Client: My nanobody covers a patch of helices and loops on a KANL3/Tex30 alpha/beta hydrolase-like domain-containing protein from a Dehalococcoidia bacterium.

Target: MFLKPTVSRAEGLVIGGKSMGGRIASMVAEEAGVAGVVCFGYPFHPPGKPDRLRTAHLEPIRTPVLILQGERDPFGRREEVAGYGLSEQVRLHWLVDGDHGLKPRKASGRTEAENLAEAVGEAARFVFEVTGG

Starting nanobody: QVQLQESGGGLVQAGGSLRLSCAASGRTFGISEMGWYRQAPGKERELVATILDIGVPEYADSVRGRFTIARDNAKNTVYLQMNSLNPEDTAVYYCNADDSLYDPWNPEEYWGQGTQVTVSS

Modelled complex:
Amino acid sequence: MFLKPTVSRAEGLVIGGKSMGGRIASMVAEEAGVAGVVCFGYPFHPPGKPDRLRTAHLEPIRTPVLILQGERDPFGRREEVAGYGLSEQVRLHWLVDGDHGLKPRKASGRTEAENLAEAVGEAARFVFEVTGG
Amino acid sequence: QVQLQESGGGLVQAGGSLRLSCAASGRTFGISEMGWYRQAPGKERELVATILDIGVPEYADSVRGRFTIARDNAKNTVYLQMNSLNPEDTAVYYCNADDSLYDPWNPEEYWGQGTQVTVSS
Repeated sequence: MFLKPTVSRAEGLVIGGKSMGGRIASMVAEEAGVAGVVCFGYPFHPPGKPDRLRTAHLEPIRTPVLILQGERDPFGRREEVAGYGLSEQVRLHWLVDGDHGLKPRKASGRTEAENLAEAVGEAARFVFEVTGG
Repeated sequence: QVQLQESGGGLVQAGGSLRLSCAASGRTFGISEMGWYRQAPGKERELVATILDIGVPEYADSVRGRFTIARDNAKNTVYLQMNSLNPEDTAVYYCNADDSLYDPWNPEEYWGQGTQVTVSS
């Protein structure tokens, strides 16, 4: 019963999601024994409520976490996140001028497709790294 | 509207235990997170522990391993078991609830009136 192979099956597994799905993945990662977590647009705090941080479990986390974050994401802007006390295992990859959906403004010179392609490429590299590639 | 009613606070000796309860009533549909914050005199309110409606908890590093949060969704009630208390745990403990999992852009947020926990040495 409680010896189900869920934990042992998780050792070569990367989990993740977008926004709150990614947050939940990061919250269960250590208990699940996964190799890594990928989050697209981590919701560090609700927009306009910078003191409501969702980083407590990320401070001591030992599981590798990749966060693909838009620089202008109102859930956690680049300048805000620089001041957080995140574990060395948490890696931020910033998408130029991206919002919560990684979508840049037209004036940035980047397109949504370019930001998404960059994010997917970085996620794939991370998955390769943490699963033994 | 949601009302939060805390109970279980009090005075306890260092090394002792207390259990806090917080019952939510009213329009509780959609509450996705419940938890506890605390505030000592002259300090900012800080996270103690939260728990999602799916049962996944989060703890401040200062209480990890000593405090346990649990949630009974049928009763819309959250509990905080506090063990190995020390004087630095002395604070007003506030129950908090929101719907941030389901409305992350502009969550409705509710706070209780607070319950005093005093840990004597």

What is that surface like?

Consultant: The helices offer hydrophobic M20, I24, M27 and V28 alongside basic R23. The loops carry P46, P47, P74 and F75, plus basic K49, R52 and R54. Numbering is sequential along each chain, with no antibody scheme. All structures and binding effects here are computed, not measured.

Client: Each mutant is built on the parent, the best nanobody so far. What about N96->W, S100->T and P107->N in CDR3? N96 hydrogen-bonds to target R52, S100 to R54, and P107 rests on P46 while its backbone bonds to K49.

Consultant: This is a better predicted binder and becomes the parent. W96 lies against target R52, T100 keeps the R54 bond, and N107 retains the K49 bond while adding one to the P47 backbone. That extra bond and an aromatic face against arginine may both help, though neither is isolated.

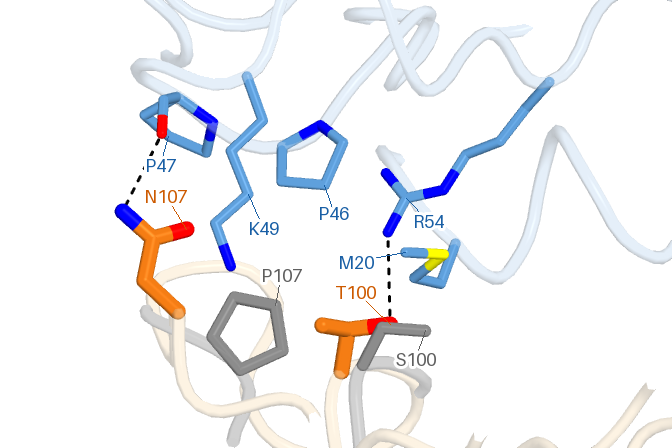
P107->N and S100->T near target P46, P47, K49 and R54, with old side chains gray, new ones orange and target residues blue. Only one of the repeated predictions is pictured each time, with dashes for its possible hydrogen bonds; the description keeps to bonds found in a majority of the models.

Client: And P57->I, Y59->S and E109->Y? In CDR2, P57 and Y59 graze target M27 and A56, respectively; E109 in CDR3 forms salt bridges with K49 and R52.

Consultant: The predicted effect is strongly negative, and no reliable binding mode emerges. I suspect the lost charge pairing, although replacing proline could also reshape CDR2.

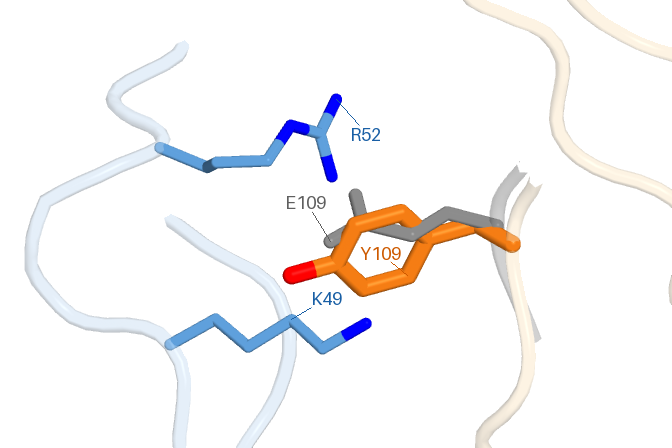
E109->Y laid onto the parent's pose, beside target K49 and R52.

Client: Take E58->R, Y59->R and N107->G. E58, in CDR2, pairs with target R23 and hydrogen-bonds to A56 and H57. Y59 skims A56, and N107 bonds to P47 and K49.

Consultant: It scores far below the parent, with its placement uncertain. An arginine facing target R23 would plausibly be repelled, and glycine may loosen CDR3.

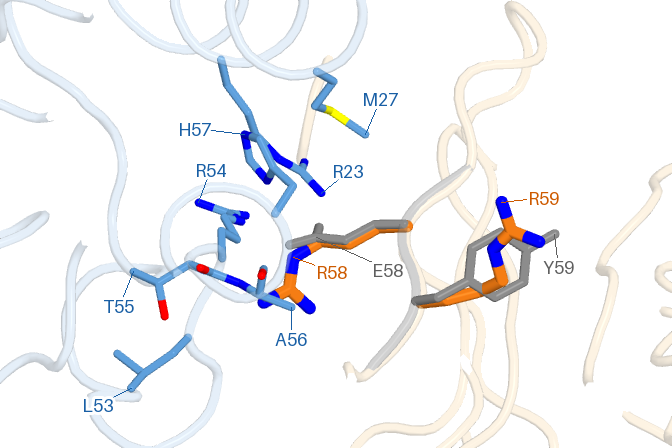
E58->R and Y59->R laid onto the parent's pose, near target R23, A56 and H57.

Client: How about L101->F and W105->Y in CDR3? L101 touches target M20 and I24, while W105 nestles among P47, P74, F75 and H100.

Consultant: The pair is expected to reduce affinity sharply. F101 keeps leucine's partners, but Y105 reaches only F75 and H100, and the nanobody's N107 loses its P47 bond. The smaller ring probably cannot span the site, though F101 may share the blame.

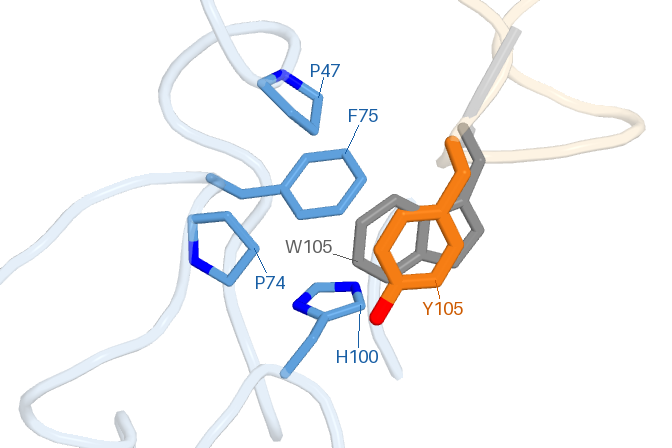
W105->Y with target P47, P74, F75 and H100.

Client: What of N107->A with E109->F? N107 bonds to target P47 and K49, and E109 pairs with K49 and R52.

Consultant: That makes a much poorer predicted binder, with no trustworthy pose. Neither new side chain can hydrogen-bond or offset positive charge, which likely matters along this basic loop.

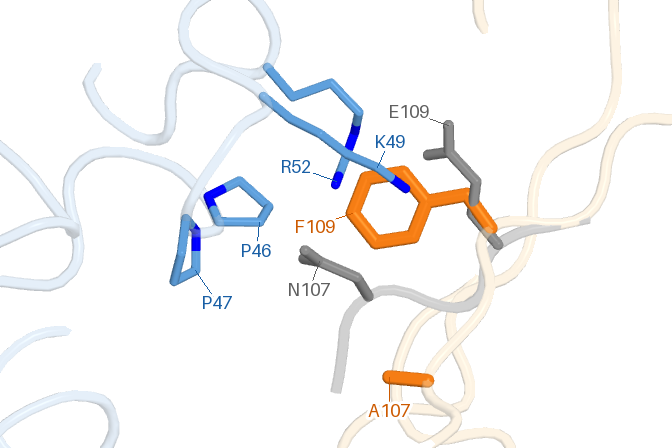
E109->F and N107->A laid onto the parent's pose, by target P47, K49 and R52.

Client: Consider Y59->K and D98->S. Y59 brushes target A56, and D98 in CDR3 forms a salt bridge with R52.

Consultant: It scores about level with the parent, which stays. K59 remains peripheral and S98 makes no steady contact, while the nanobody's E109 and W111 settle against target R52. The D98 bridge seems dispensable, perhaps because these neighbors compensate.

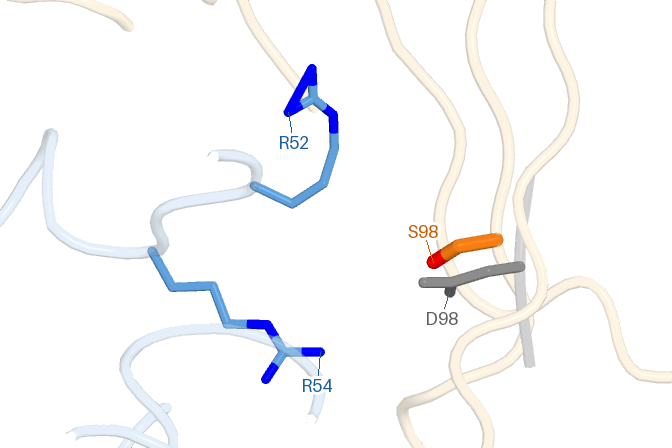
D98->S near target R52 and R54.

Client: Suppose we make V56->H, N107->R and E109->W. V56 in CDR2 sits on target M27 and V28; N107 and E109 hold the loop containing K49.

Consultant: Predicted affinity falls steeply, and the docking is unresolved. Histidine may be too polar for that helix, while the other substitutions add positive charge and remove negative charge beside a basic loop.

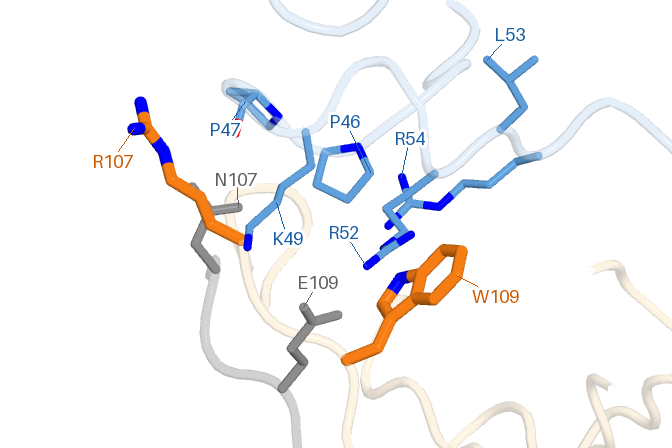
N107->R and E109->W near target P47, K49 and R52.

Client: And I54->L, Y59->W and N107->D? I54 in CDR2 leans on target I24, Y59 grazes A56, and N107 bonds to P47 and K49.

Consultant: The predicted effect is negative. L54 scarcely reaches I24, W59 stays marginal, and D107 loses the P47 bond, plausibly because aspartate lacks asparagine's donor group. The nanobody's framework Y37 also loses its bond to target R52.

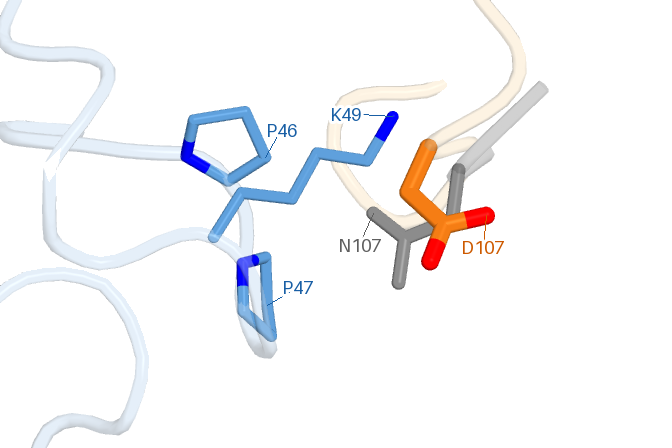
N107->D beside target P46, P47 and K49.

Client: What happens with E58->R and T100->I? E58 engages target R23, A56 and H57, and T100 hydrogen-bonds to R54.

Consultant: This mutant scores well below the parent and yields no dependable complex. Repulsion from target R23 is again a candidate, but isoleucine also removes a hydroxyl suited to bonding with R54.

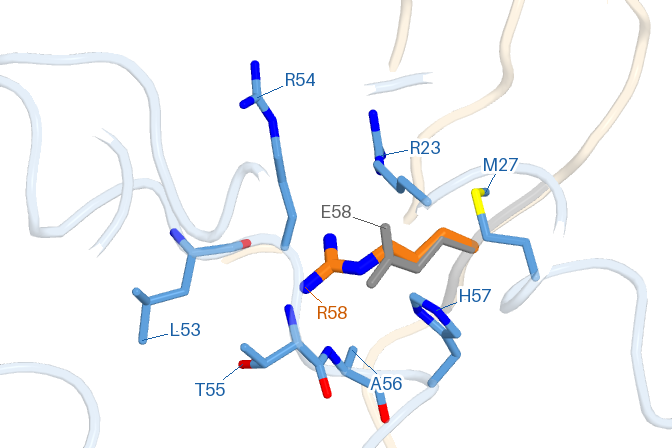
E58->R laid onto the parent's pose, near target R23, A56 and H57.

Client: How do E58->Q and P104->E fare? E58 has those same partners, and P104 in CDR3 lies against target M20 and F75.

Consultant: Together they are expected to enhance affinity, so both carry into the new parent. Q58 gives up the old contacts and rests on target M27. E104 keeps F75 and gains a hydrogen bond to S19. The nanobody's Y37, E109 and W111 close around target R52, although D98 loses its salt bridge and N107 its backbone bond to K49.

The S19 bond may contribute, but the substitutions can't be separated. Position 58 evidently needs no acid, so arginine's trouble there would more likely be its own charge or bulk.

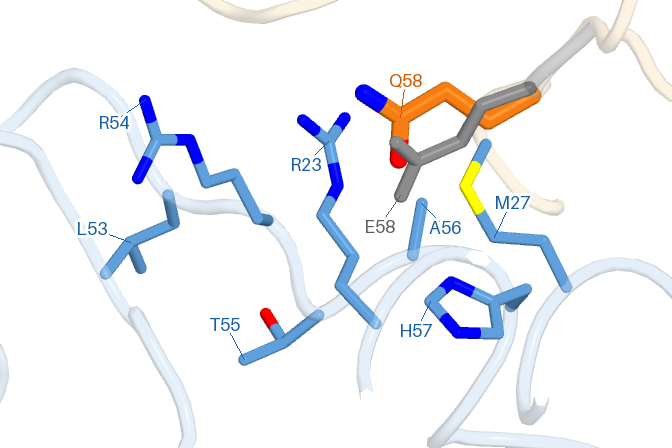
E58->Q with target R23, M27, A56 and H57.

Client: Now I54->Y, E104->L and E109->Q? I54 contacts target I24, E104 touches S19 and F75, and E109 pairs with K49 and R52.

Consultant: It is a far poorer predicted binder than the new parent, without a credible pose. Leucine cannot bond to S19, glutamine cannot form salt bridges, and tyrosine may crowd I24.

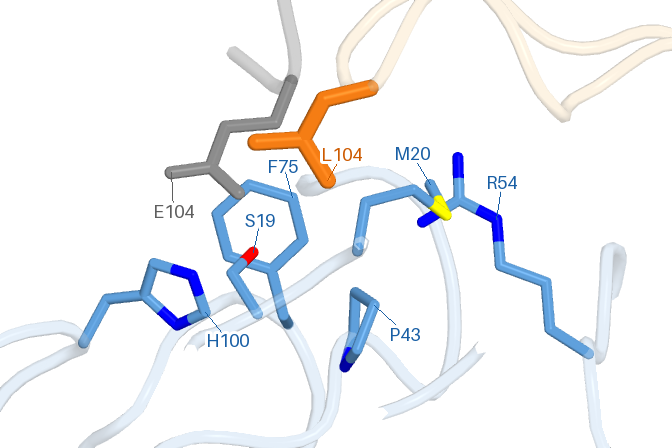
E104->L near target S19, M20 and F75.

Client: What about E33->R and W105->R? E33 in CDR1 forms a salt bridge with target R23, and W105 fills the site between P47, P74, F75 and H100.

Consultant: A large loss of affinity is predicted, and the nanobody's position is unclear. Presumably R33 repels target R23, while R105 puts a charge where a broad ring fitted.

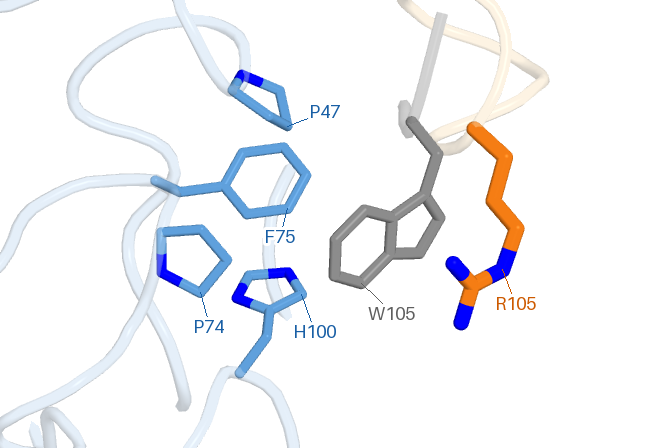
W105->R laid onto the parent's pose, among target P47, P74, F75 and H100.

Client: And L101->M with N107->W? L101 touches target M20; N107 bonds to the P47 backbone and lies along K49.

Consultant: This scores below the parent. M101 reaches both M20 and I24, and W107 covers P46 and K49, but the P47 bond goes. The nanobody's W96 also slips off target R52, and E109 lies less snugly on K49. The bulky ring may disturb its neighbors.

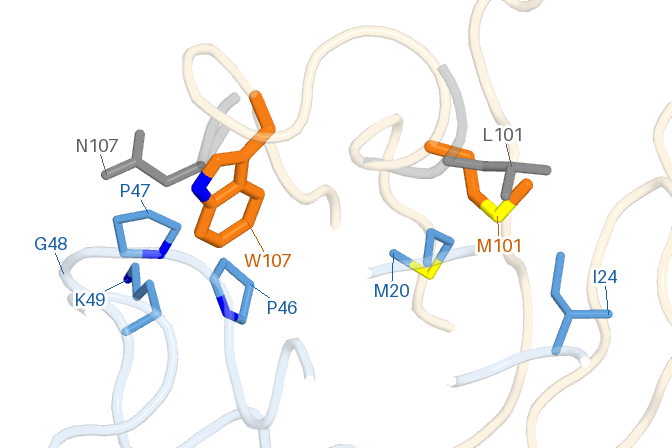
N107->W and L101->M near target M20, I24, P46 and K49.

Client: Take I54->T, E104->D and E109->N. The old residues meet target I24, S19 with F75, and K49 with R52, respectively.

Consultant: The predicted effect is heavily negative, leaving no convincing arrangement. Threonine offers less hydrophobic surface, aspartate may fall short of S19, and asparagine drops the charge. Any of these could be responsible.

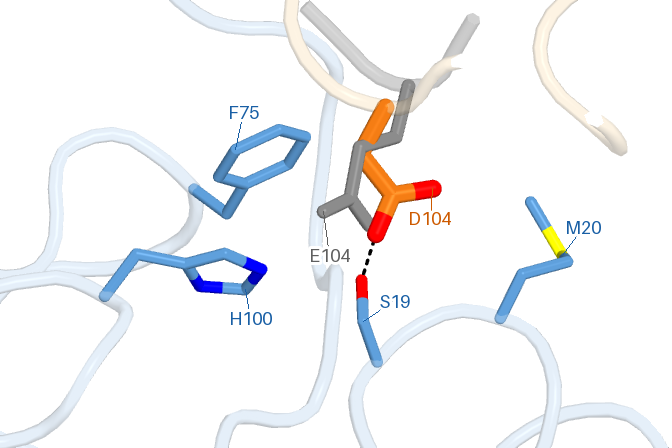
E104->D near target S19, M20 and F75.

Client: How about D98->F, L101->F and N107->W? D98 now only skims target P46 and R54, L101 touches M20, and N107 meets P47 and K49.

Consultant: They are expected to reduce affinity greatly. F98 and W107 both lean on target P46, and W107 does bond to the P47 backbone, so losing that bond cannot be tryptophan's whole problem. F101 has no stable contact, T100 loses its bond to target R54, and E109 fits less closely against K49 and R52. The added rings probably crowd CDR3.

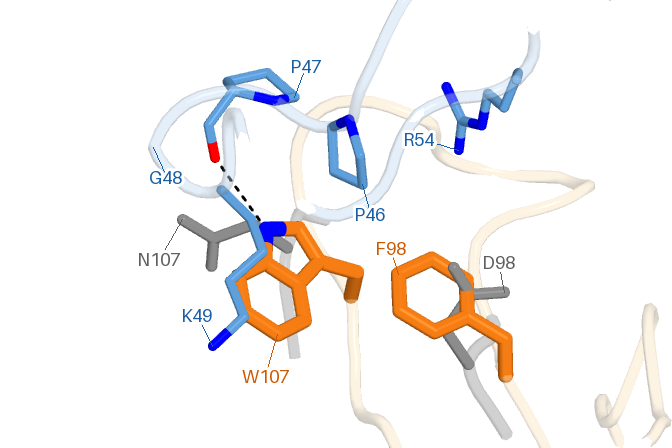
N107->W and D98->F near target P46, P47, K49 and R54.

Client: Which design is best overall?

Consultant: The one carrying E58->Q, N96->W, S100->T, P104->E and P107->N. It is a far better predicted binder than the start, with a confidently modelled interface.

Final nanobody: QVQLQESGGGLVQAGGSLRLSCAASGRTFGISEMGWYRQAPGKERELVATILDIGVPQYADSVRGRFTIARDNAKNTVYLQMNSLNPEDTAVYYCWADDTLYDEWNNEEYWGQGTQVTVSS

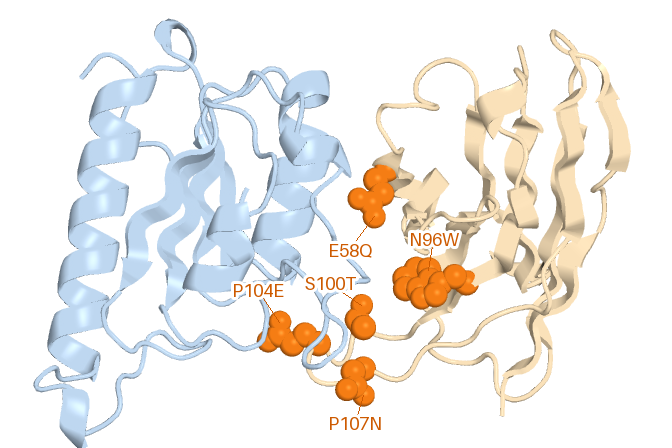
The whole final complex, target pale blue and nanobody pale orange, with side chains that differ from the start as orange spheres.

Client: What does this target want from a binder?

Consultant: The predictions favor acids at nanobody positions 33 and 109, facing target R23 and the K49/R52 pair, with Y37, W96 and W111 surrounding R52. They favor aliphatic L52, I54, V56 and L101 on the target's hydrophobic helices, neutral Q58 against M27, and the broad W105 ring among P47, P74, F75 and H100. Polar T100, E104 and N107 supply hydrogen bonds to target R54, S19 and the P47 backbone. Nanobody positions 59 and 98 look less demanding.

They disfavor arginine near the target's basic residues, replacing E109 or W105, and large rings at 101 or 107. Since substitutions always come in groups here, each single-position preference remains an inference.